Scientist: The target is zebrafish thioredoxin domain-containing protein 17: MSKYEEVAVHGYEEFCKAVSDRKGKEIFAYFSGDKDEHGKSWCPDCVKAEPVVRAELPHLPEGTVFIYCQVGDRPYWKDSNNDFKKTLKLTGVPTLLRYGTPQKLVEEECFKADLVRMMFTED

The starting binder is an antibody Fv: VH: QVQLVQSGAEVKKPGASVKVSCKASGYTFKRYAMHWVRQAPGQGLEWMGYILPLLDKTNYHQNFKDRVTMTRDTSISTAYMELSRLRSDDTAVYYCARNYRAVTFDIVLDPWGQGTTVTVSS VL: DIVMSQSPSSLSASVGDRVTITCKSSQSLSNILMNLNPLAWYQQKPGKSPKLLIYWADKLQSGVPDRFSGSGSGTDFTLTISSLQPEDFATYYCQQTFPPPTFGQGTKLEIK

Predicted starting complex, target first:
């Protein structure tokens, strides 16, 4: 049995549906620039952060949801009016956040295993 | 027990600089942002900025960005605030205060240091 | 910057009274965060540093007596002391918690 549910989504609309389908659950969301056919994100910081975040996932509380969200390609992300920036007020990728709270890590903060673990374990 | 202990009172002349220290204990110093807030005599509270020690990352209020420098020494769990080109209206009590959580963008301050009185004689 | 206005500037009350202090923001705070109100309340006694009482508008900080409570949303927020005690003589500050944070001007509470 998995300790947590992982959900992979692409784009803002799929992200919103994944959240709405899991009403009442604790949700952690990771936002990353889209991966190419070889699994490599266009975002260098996202490439650095992903192994760090994944190494800390076992620390998630029982029954939480982890949403892995590819936000779009680089031109979409650079548009200051994209849905993630406009609606969720994201300022950069990668972003790791606890949905519905002010807890988030942005860009280089996501490479710090200590901070990621605190995100997952701090109440 | 989380504690923040600040350096002692300072008397300065206009144009000088002051550097206030804030020694932390009882928690993992590098993981929590340290804020600086001042209070002029008989006045309210004015936020000056913060440093996140783990990343040596600072964010200064626009009113202070040209005169304030916030630093830290993680080996002794100490944060510093230096304010340059002092004026008589910089006379205040200067507080360090910890962000209540390590991984958050909101600013809620707990605990606070005891304060450091800085007097700038005109 | 978001301006926080407190009311009243000062008041006197007797031990046992219910006391209410209000705080108003120059713009809605609820539109900035998805699920909480980004407002904190602090108590400051003469010659001492501030002490956190309440965060997220209505969450009581650990170790704070339960006679203190907070409420409100949008632009209007309230700190209530349900039964005033002699040790509650202090100045109270609200603070909106988004960077850059801003404080109300304070409410001085005197006990008769």
């Amino acid at each position: 049995m998995s300790k947590y549910e992982e959900v992979a989504v692409h784009g803002y609309e799929e992200f919103c549906k994944a959240v709405s389908d899991r009403k009442g659950k604790e949700i952690f969301a990771y936002f990353s620039g889209d991966k190419d056919e070889h699994g490599k994100s266009w975002c260098p910081d996202c490439v650095k952060a992903e192994p760090v975040v994944r190494a800390e996932l076992p620390h998630l509380p029982e029954g939480t949801v982890f949403i892995y969200c590819q936000v779009g390609d680089r031109p979409y992300w650079k548009d200051s009016n994209n849905d993630f920036k406009k609606t969720l007020k994201l300022t950069g990728v990668p972003t790791l956040l606890r949905y519905g709270t002010p807890q988030k890590l942005v860009e280089e903060e996501c490479f710090k295993a200590d901070l990621v673990r605190m995100m997952f374990t701090e109440d | 027990q989380v504690q923040l202990v600040q350096s002692g009172a300072e008397v300065k002349k206009p144009g000088a600089s002051v550097k206030v220290s804030c020694k932390a204990s009882g928690y993992t110093f590098k993981r929590y942002a340290m804020h600086w807030v001042r209070q002029a005599p008989g006045q309210g509270l004015e936020w000056m900025g913060y440093i996140l020690p783990l990343l040596d990352k600072t964010n200064y209020h626009q009113n202070f960005k040209d005169r304030v420098t916030m630093t830290r020494d993680t080996s002794i769990s100490t944060a510093y605030m230096e304010l340059s080109r002092l004026r008589s209206d910089d006379t205040a009590v200067y507080y360090c205060a910890r962000n209540y959580r390590a991984v958050t963008f909101d600013i809620v301050l707990d605990p606070w240091g005891q304060g450091t009185t800085v007097t700038v004689s005109s | 910057d978001i301006v926080m206005s407190q009311s009243p500037s000062s008041l006197s009350a007797s031990v046992g009274d219910r006391v209410t202090i209000t705080c108003k923001s120059s713009q809605s705070l609820s539109n900035i965060l998805m699920n909480l109100n980004p407002l904190a309340w602090y108590q400051q006694k003469p010659g001492k540093s501030p002490k956190l009482l309440i965060y997220w508008a209505d969450k009581l900080q650990s170790g704070v007596p339960d006679r203190f409570s907070g409420s409100g949303s949008g632009t209007d927020f309230t700190l209530t002391i349900s039964s005033l005690q002699p040790e509650d003589f202090a100045t109270y500050y609200c603070q909106q918690t988004f960077p850059p944070p801003t404080f109300g001007q304070g409410t001085k509470l005197e006990i008769k």

Where do they meet?

Colleague: I use HC and LC for the binder's heavy and light chains, numbered sequentially along each. The first two HC CDR loops face a helical patch of the target, where Leu115 and Met118 lie among Glu108, Glu109, Lys112 and Asp114. CDR-H3 reaches from there to target Pro102 through Leu105, and the LC meets the loop around Pro102. All structures and rankings here are computed, with no experiment behind them.

Scientist: What does HC Leu52 to Asn do in CDR-H2? The leucine only grazes target Glu109.

Colleague: The design ranks about the same, so the start stands. Asparagine is just as marginal a neighbor of Glu109, which suggests that this position contributes little directly.

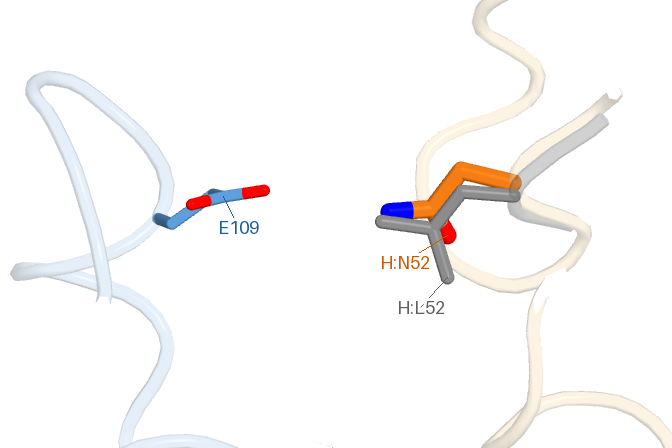
HC Leu52 to Asn beside target Glu109, with the old side chain gray, the new one orange and target residues blue. Throughout, dashed lines are the polar contacts of just the one model drawn; the description keeps to bonds found in a majority of the models.

Scientist: And LC Leu36 to Ile, in CDR-L1, where the leucine rests against target Pro102?

Colleague: The calculation has no preference, and leucine stays. Isoleucine also lies against Pro102, so the two isomers probably offer much the same nonpolar surface.

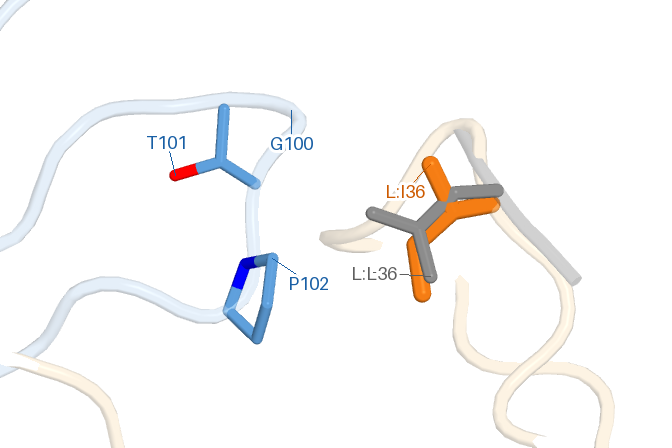
LC Leu36 to Ile with target Gly100, Thr101 and Pro102.

Scientist: In CDR-H3, HC Tyr100 just brushes target Pro102. How does HC Tyr100 to Ile fare?

Colleague: It comes out level and is not kept. Isoleucine has no lasting contact with the target, but the ring apparently has little to lose in this pose.

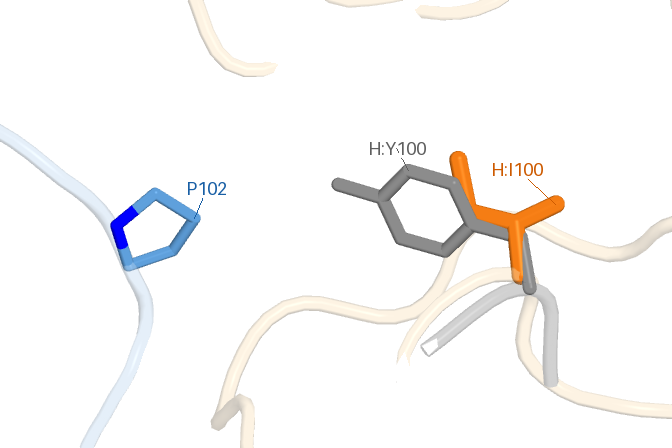
HC Tyr100 to Ile, shown with target Pro102.

Scientist: What about HC Lys57 to Arg? That CDR-H2 lysine forms a salt bridge with target Glu109.

Colleague: The modelled interface deteriorates, so lysine remains. Arginine's broad charged group reaches both Glu108 and Glu109, yet HC Arg31 loses its salt bridge to target Asp114, and HC Tyr32 and HC Leu55 lose some packing. Those losses may outweigh the local gain in this design.

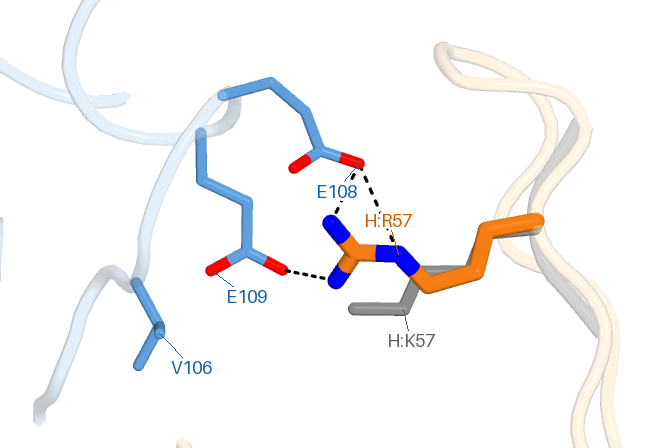
HC Lys57 to Arg with target Val106, Glu108 and Glu109.

Scientist: HC Val103, in CDR-H3, nestles among target Leu105, Leu115, Met118 and Met119. What follows from HC Val103 to Thr?

Colleague: That design ranks far worse and is dropped. Its pose is too uncertain to read contacts from. Threonine has nearly valine's shape but trades a methyl for a hydroxyl, which is plausibly costly to bury in such a hydrophobic spot.

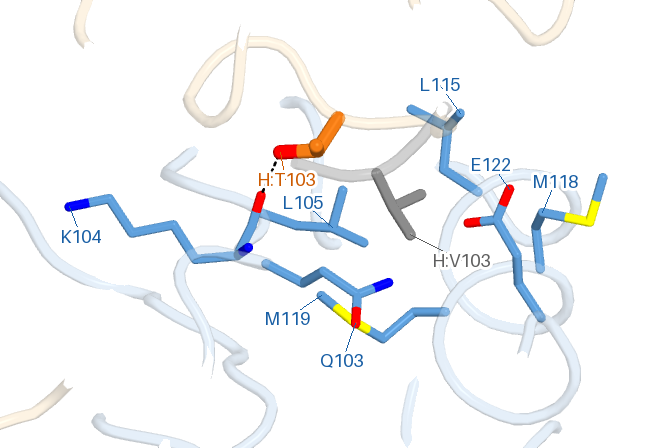
HC Val103 to Thr with target residues including Leu105, Leu115, Met118 and Met119.

Scientist: Next door is HC Thr104 to Trp. The threonine hydrogen-bonds to the backbone of target Pro102 and leans on Gln103.

Colleague: The calculation disfavors it, and threonine stays. No reliable binding arrangement emerges, so I can only infer that losing the hydroxyl, adding a bulky ring, or both, upsets the fit against the target backbone.

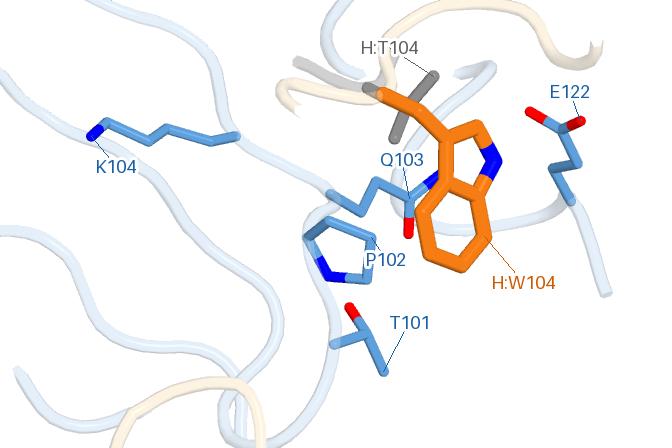
HC Thr104 to Trp with target Thr101 through Lys104 and Glu122.

Scientist: How about HC Arg31 to Val in CDR-H1? The arginine lies against target Asp114 and Met118 and forms a salt bridge with the aspartate.

Colleague: The modelled interface improves, making this the best design so far. Valine settles against target Leu115, and the backbone of HC Val103 gains a hydrogen bond to target Glu122. A compact nonpolar group may suit this patch better than a long charged one, since an exposed salt bridge competes with water and often adds little.

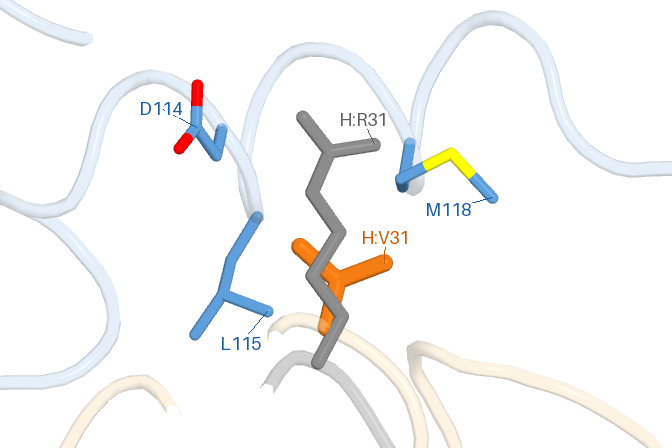
HC Arg31 to Val with target Asp114, Leu115 and Met118.

Scientist: With HC Val31 carried forward, what does HC Arg101 to Tyr do? This CDR-H3 arginine touches target Gln103 and Glu122, and hydrogen-bonds to Gln103 and the backbone of Asp123.

Colleague: The ranking hardly moves, so arginine is retained. Tyrosine lies along Glu122 and Asp123 and preserves the bond to the Asp123 backbone, which may be why it can stand in without a charge.

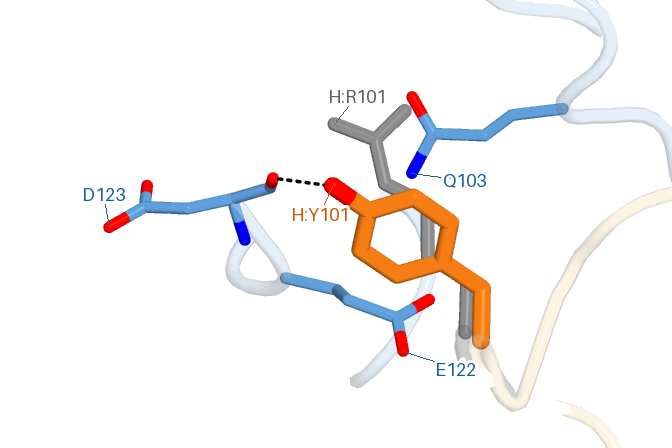
HC Arg101 to Tyr with target Gln103, Glu122 and Asp123.

Scientist: Now HC Val103 to Thr comes together with LC Asn35 to Tyr. The valine has its hydrophobic contacts and the backbone bond to target Glu122, while the CDR-L1 asparagine skims target Gly100.

Colleague: The pair ranks alongside the best design so far and is not adopted. Threonine sits against target Gln103 and hydrogen-bonds to the Lys104 backbone. Tyrosine meets target Tyr99 and Gly100, with a bond between its backbone and that of Gly100. So threonine is tolerable in some settings, perhaps when it finds a polar partner. I cannot credit the tyrosine alone, because HC Val31 is also new since the earlier threonine design.

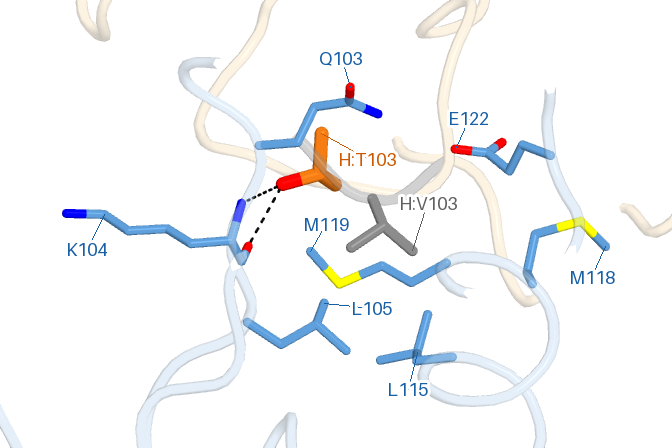
HC Val103 to Thr in the paired design, with target residues including Gln103, Lys104 and Leu105.

Scientist: Back in CDR-H1, the valine touches target Leu115. What of HC Val31 to Met?

Colleague: It is a tie, and valine keeps its place. Methionine spreads over target Asp114, Leu115 and Met118. Nonpolar character seems to matter more here than reach.

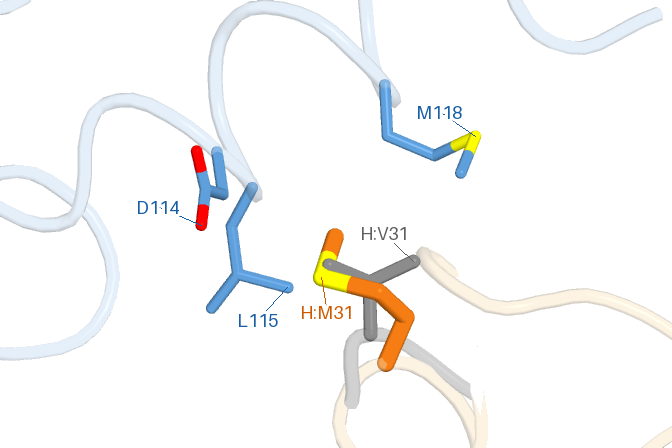
HC Val31 to Met with target Asp114, Leu115 and Met118.

Scientist: Take LC Leu36 to Asn with LC Trp56 to Leu. LC Leu36 now only brushes target Gly100 through Pro102, and the CDR-L2 tryptophan rests on Pro102.

Colleague: The modelled interface holds steady, and neither mutation is carried on. Asparagine makes no persistent contact, while the new leucine still covers Pro102. That contact apparently does not require a large ring.

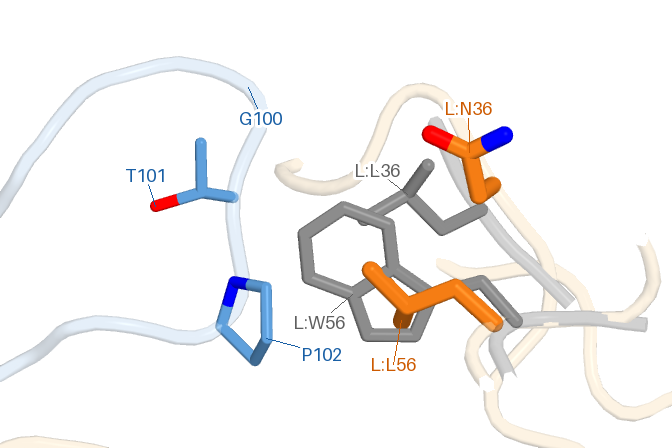
LC Trp56 to Leu and LC Leu36 to Asn with target Gly100, Thr101 and Pro102.

Scientist: In CDR-H3, HC Ala102 touches target Met118, and its backbone hydrogen-bonds to Glu122. What happens with HC Ala102 to Asp?

Colleague: It is strongly disfavored by the calculation, so alanine stays. The binder's predicted placement cannot be trusted. A likely cause is that aspartate brings extra bulk and a negative charge next to a nonpolar methionine and the target's acidic Glu122 and Asp123.

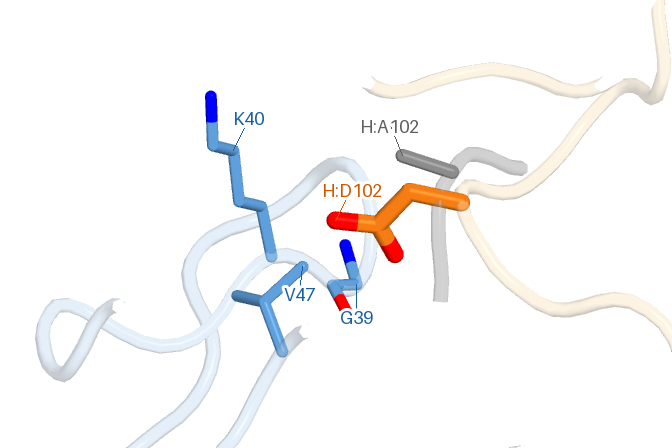
HC Ala102 to Asp, with the old binder laid onto the new pose and target Gly39, Lys40 and Val47 drawn.

Scientist: And HC Lys30 to Thr? In the best design so far, this CDR-H1 lysine has a salt bridge to target Asp114.

Colleague: There is no real change in rank, and lysine remains. Threonine scarcely reaches Asp114, so the bridge looks dispensable, though new packing elsewhere could mask its loss.

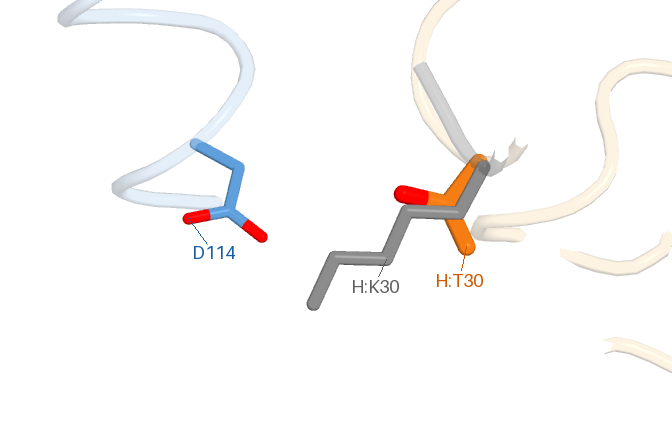
HC Lys30 to Thr beside target Asp114.

Scientist: What about LC Trp56 to Val, replacing the ring that lies on target Pro102?

Colleague: The calculation rates the two alike, and tryptophan is kept. Valine has no stable target contact, while LC Leu33 picks up target Thr87 and Lys89. Either the ring contributes little or the neighboring loop makes up for it.

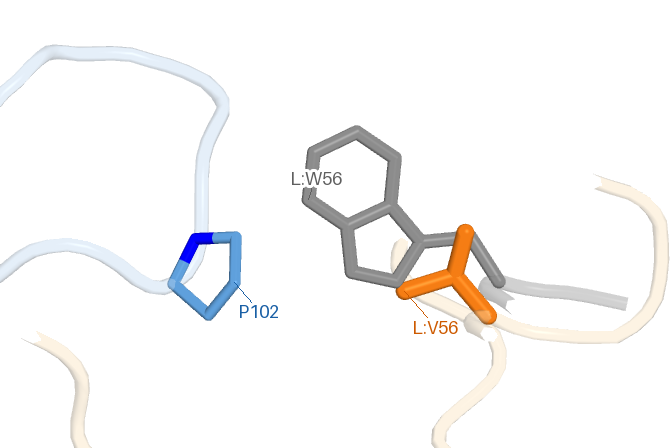
LC Trp56 to Val, shown with target Pro102.

Scientist: HC Leu54, in CDR-H2, sits against target Lys112 and Leu115. How does HC Leu54 to Tyr do?

Colleague: It ranks about equally and is set aside. Tyrosine keeps those neighbors and adds Asp114, but HC Ala102 comes off target Met118 and LC Trp56 off target Pro102. The gains and losses may cancel.

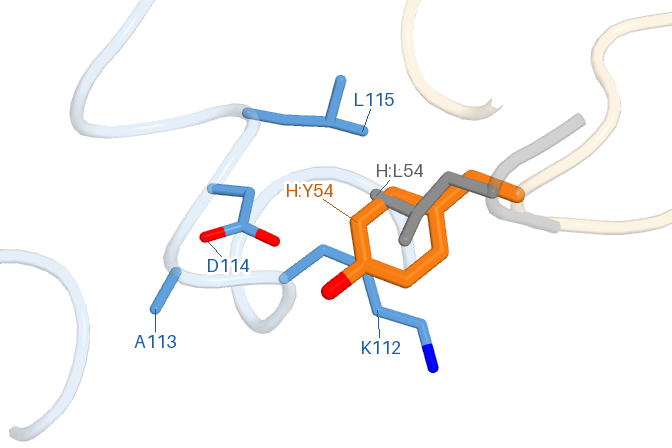
HC Leu54 to Tyr with target Lys112 through Leu115.

Scientist: Consider HC Lys57 to Arg with LC Met34 to Thr. The lysine pairs with target Glu109, and the CDR-L1 methionine touches target Thr101 and Pro102.

Colleague: Together they leave the ranking about where it is, and neither is kept. Arginine again bridges Glu108 and Glu109, and threonine contacts Gly100 through Pro102. Arginine's earlier penalty seems to depend on context, since there is now no HC Arg31 bridge to lose, although the LC mutation could also play a part.

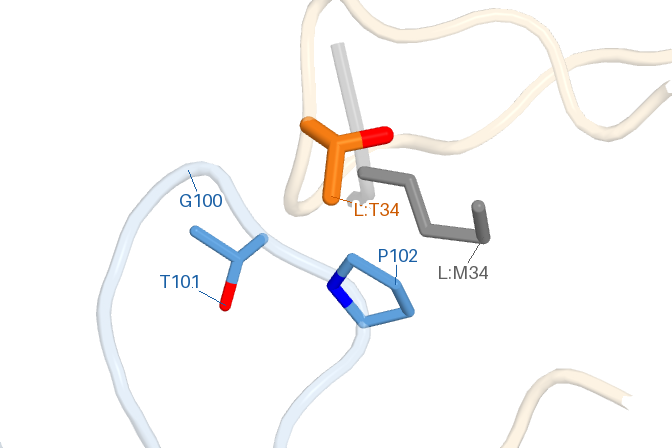
LC Met34 to Thr in the paired design, with target Gly100, Thr101 and Pro102.

Scientist: And LC Met34 to Thr alone, from the same contacts with target Thr101 and Pro102?

Colleague: It is neither favored nor disfavored, so methionine stays. Threonine rests on target Gly100, and LC Asn35 gains a hydrogen bond to that glycine's backbone. This loop appears able to exchange contacts at little cost.

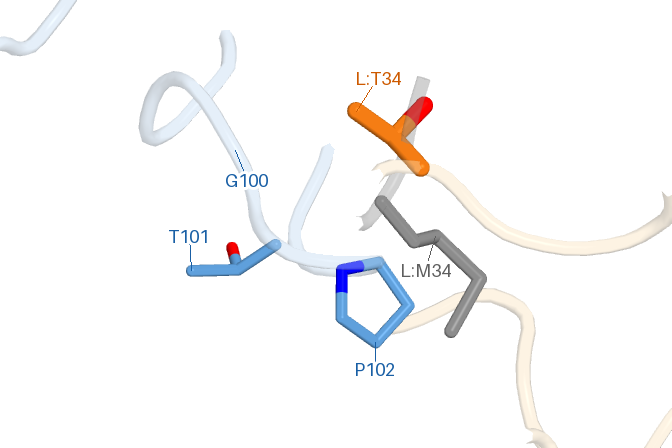
LC Met34 to Thr alone, with target Gly100, Thr101 and Pro102.

Scientist: What does HC Leu54 to Ile give, where the leucine meets target Lys112 and Leu115?

Colleague: It ranks better and becomes the best design so far. Isoleucine holds those contacts and adds Asp114, with none changing elsewhere. Tyrosine reaches the same residues without a benefit, so I infer that isoleucine's compact, branched shape fits without disturbing its surroundings.

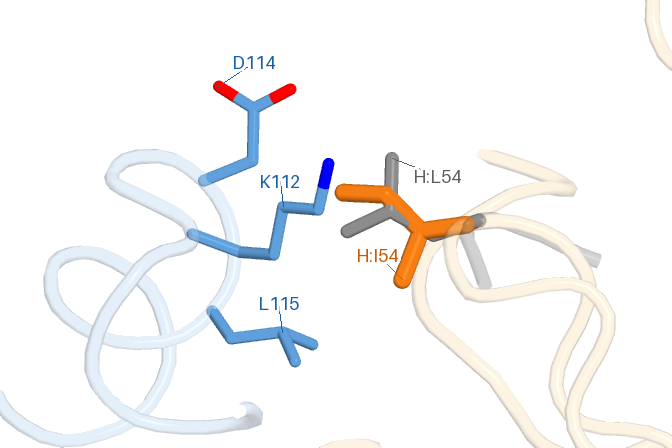
HC Leu54 to Ile with target Lys112, Asp114 and Leu115.

Scientist: On top of that come HC Phe105 to Ser and LC Asn35 to Leu. The CDR-H3 phenylalanine lies against target Pro102 and Lys104 and shares a backbone hydrogen bond with Pro102. The asparagine only grazes target Gly100.

Colleague: The calculation favors this design, and both mutations are kept. Serine hydrogen-bonds to the backbones of Pro102 and Lys104 and still touches Lys104, while leucine has no consistent target contact. HC Tyr32 gains a hydrogen bond to target Glu122, and HC Val103 leaves target Leu105, Met118 and Met119. CDR-H3 seems to resettle around more polar contacts, but neither mutation appears alone, so the credit cannot be divided.

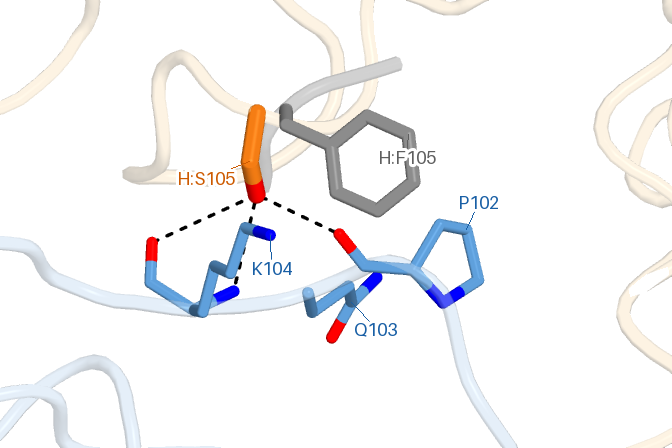
HC Phe105 to Ser with target Pro102, Gln103 and Lys104.

Scientist: Which design is the best overall?

Colleague: The one combining HC Arg31 to Val, HC Leu54 to Ile, HC Phe105 to Ser and LC Asn35 to Leu. It ranks far better than the start, and its interface is predicted with confidence.

Its sequence is: VH: QVQLVQSGAEVKKPGASVKVSCKASGYTFKVYAMHWVRQAPGQGLEWMGYILPILDKTNYHQNFKDRVTMTRDTSISTAYMELSRLRSDDTAVYYCARNYRAVTSDIVLDPWGQGTTVTVSS VL: DIVMSQSPSSLSASVGDRVTITCKSSQSLSNILMLLNPLAWYQQKPGKSPKLLIYWADKLQSGVPDRFSGSGSGTDFTLTISSLQPEDFATYYCQQTFPPPTFGQGTKLEIK

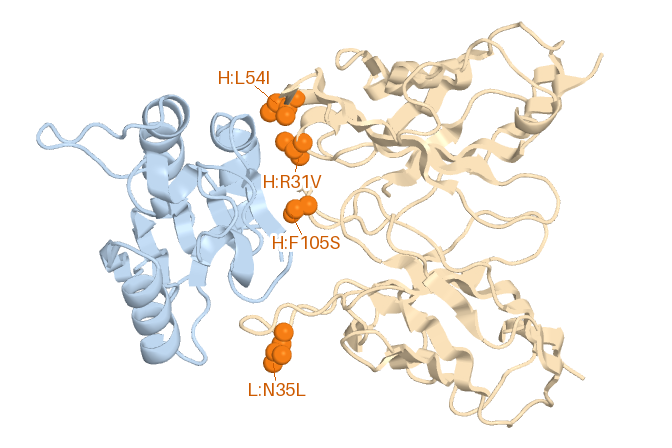
The whole final complex, with the target pale blue, the binder pale orange and the side chains that differ from the start as orange spheres.

Scientist: So what does this target want from a binder?

Colleague: The predictions favor nonpolar side chains around target Leu115: valine or methionine at HC position 31, and isoleucine at HC position 54. Charge pairs border them, with HC Lys57 facing target Glu108 and Glu109 and the replaceable HC Lys30 facing Asp114. HC Tyr32 and the small HC Ala102 cover target Met118 and bond to Glu122.

Along target Pro102 through Lys104, the favored design offers hydrogen bonds to the backbone from HC Ser105, a choice supported only together with LC Leu35. LC positions 34, 36 and 56 tolerate the substitutions tried, without gaining from them.

The predictions argue against an acid at HC position 102 and a bulky ring at HC position 104. Valine is safer than threonine at HC position 103, and lysine safer than arginine at HC position 57. Each of those alternatives ranks lower in one setting and merely ties in another, even though arginine adds a salt bridge locally.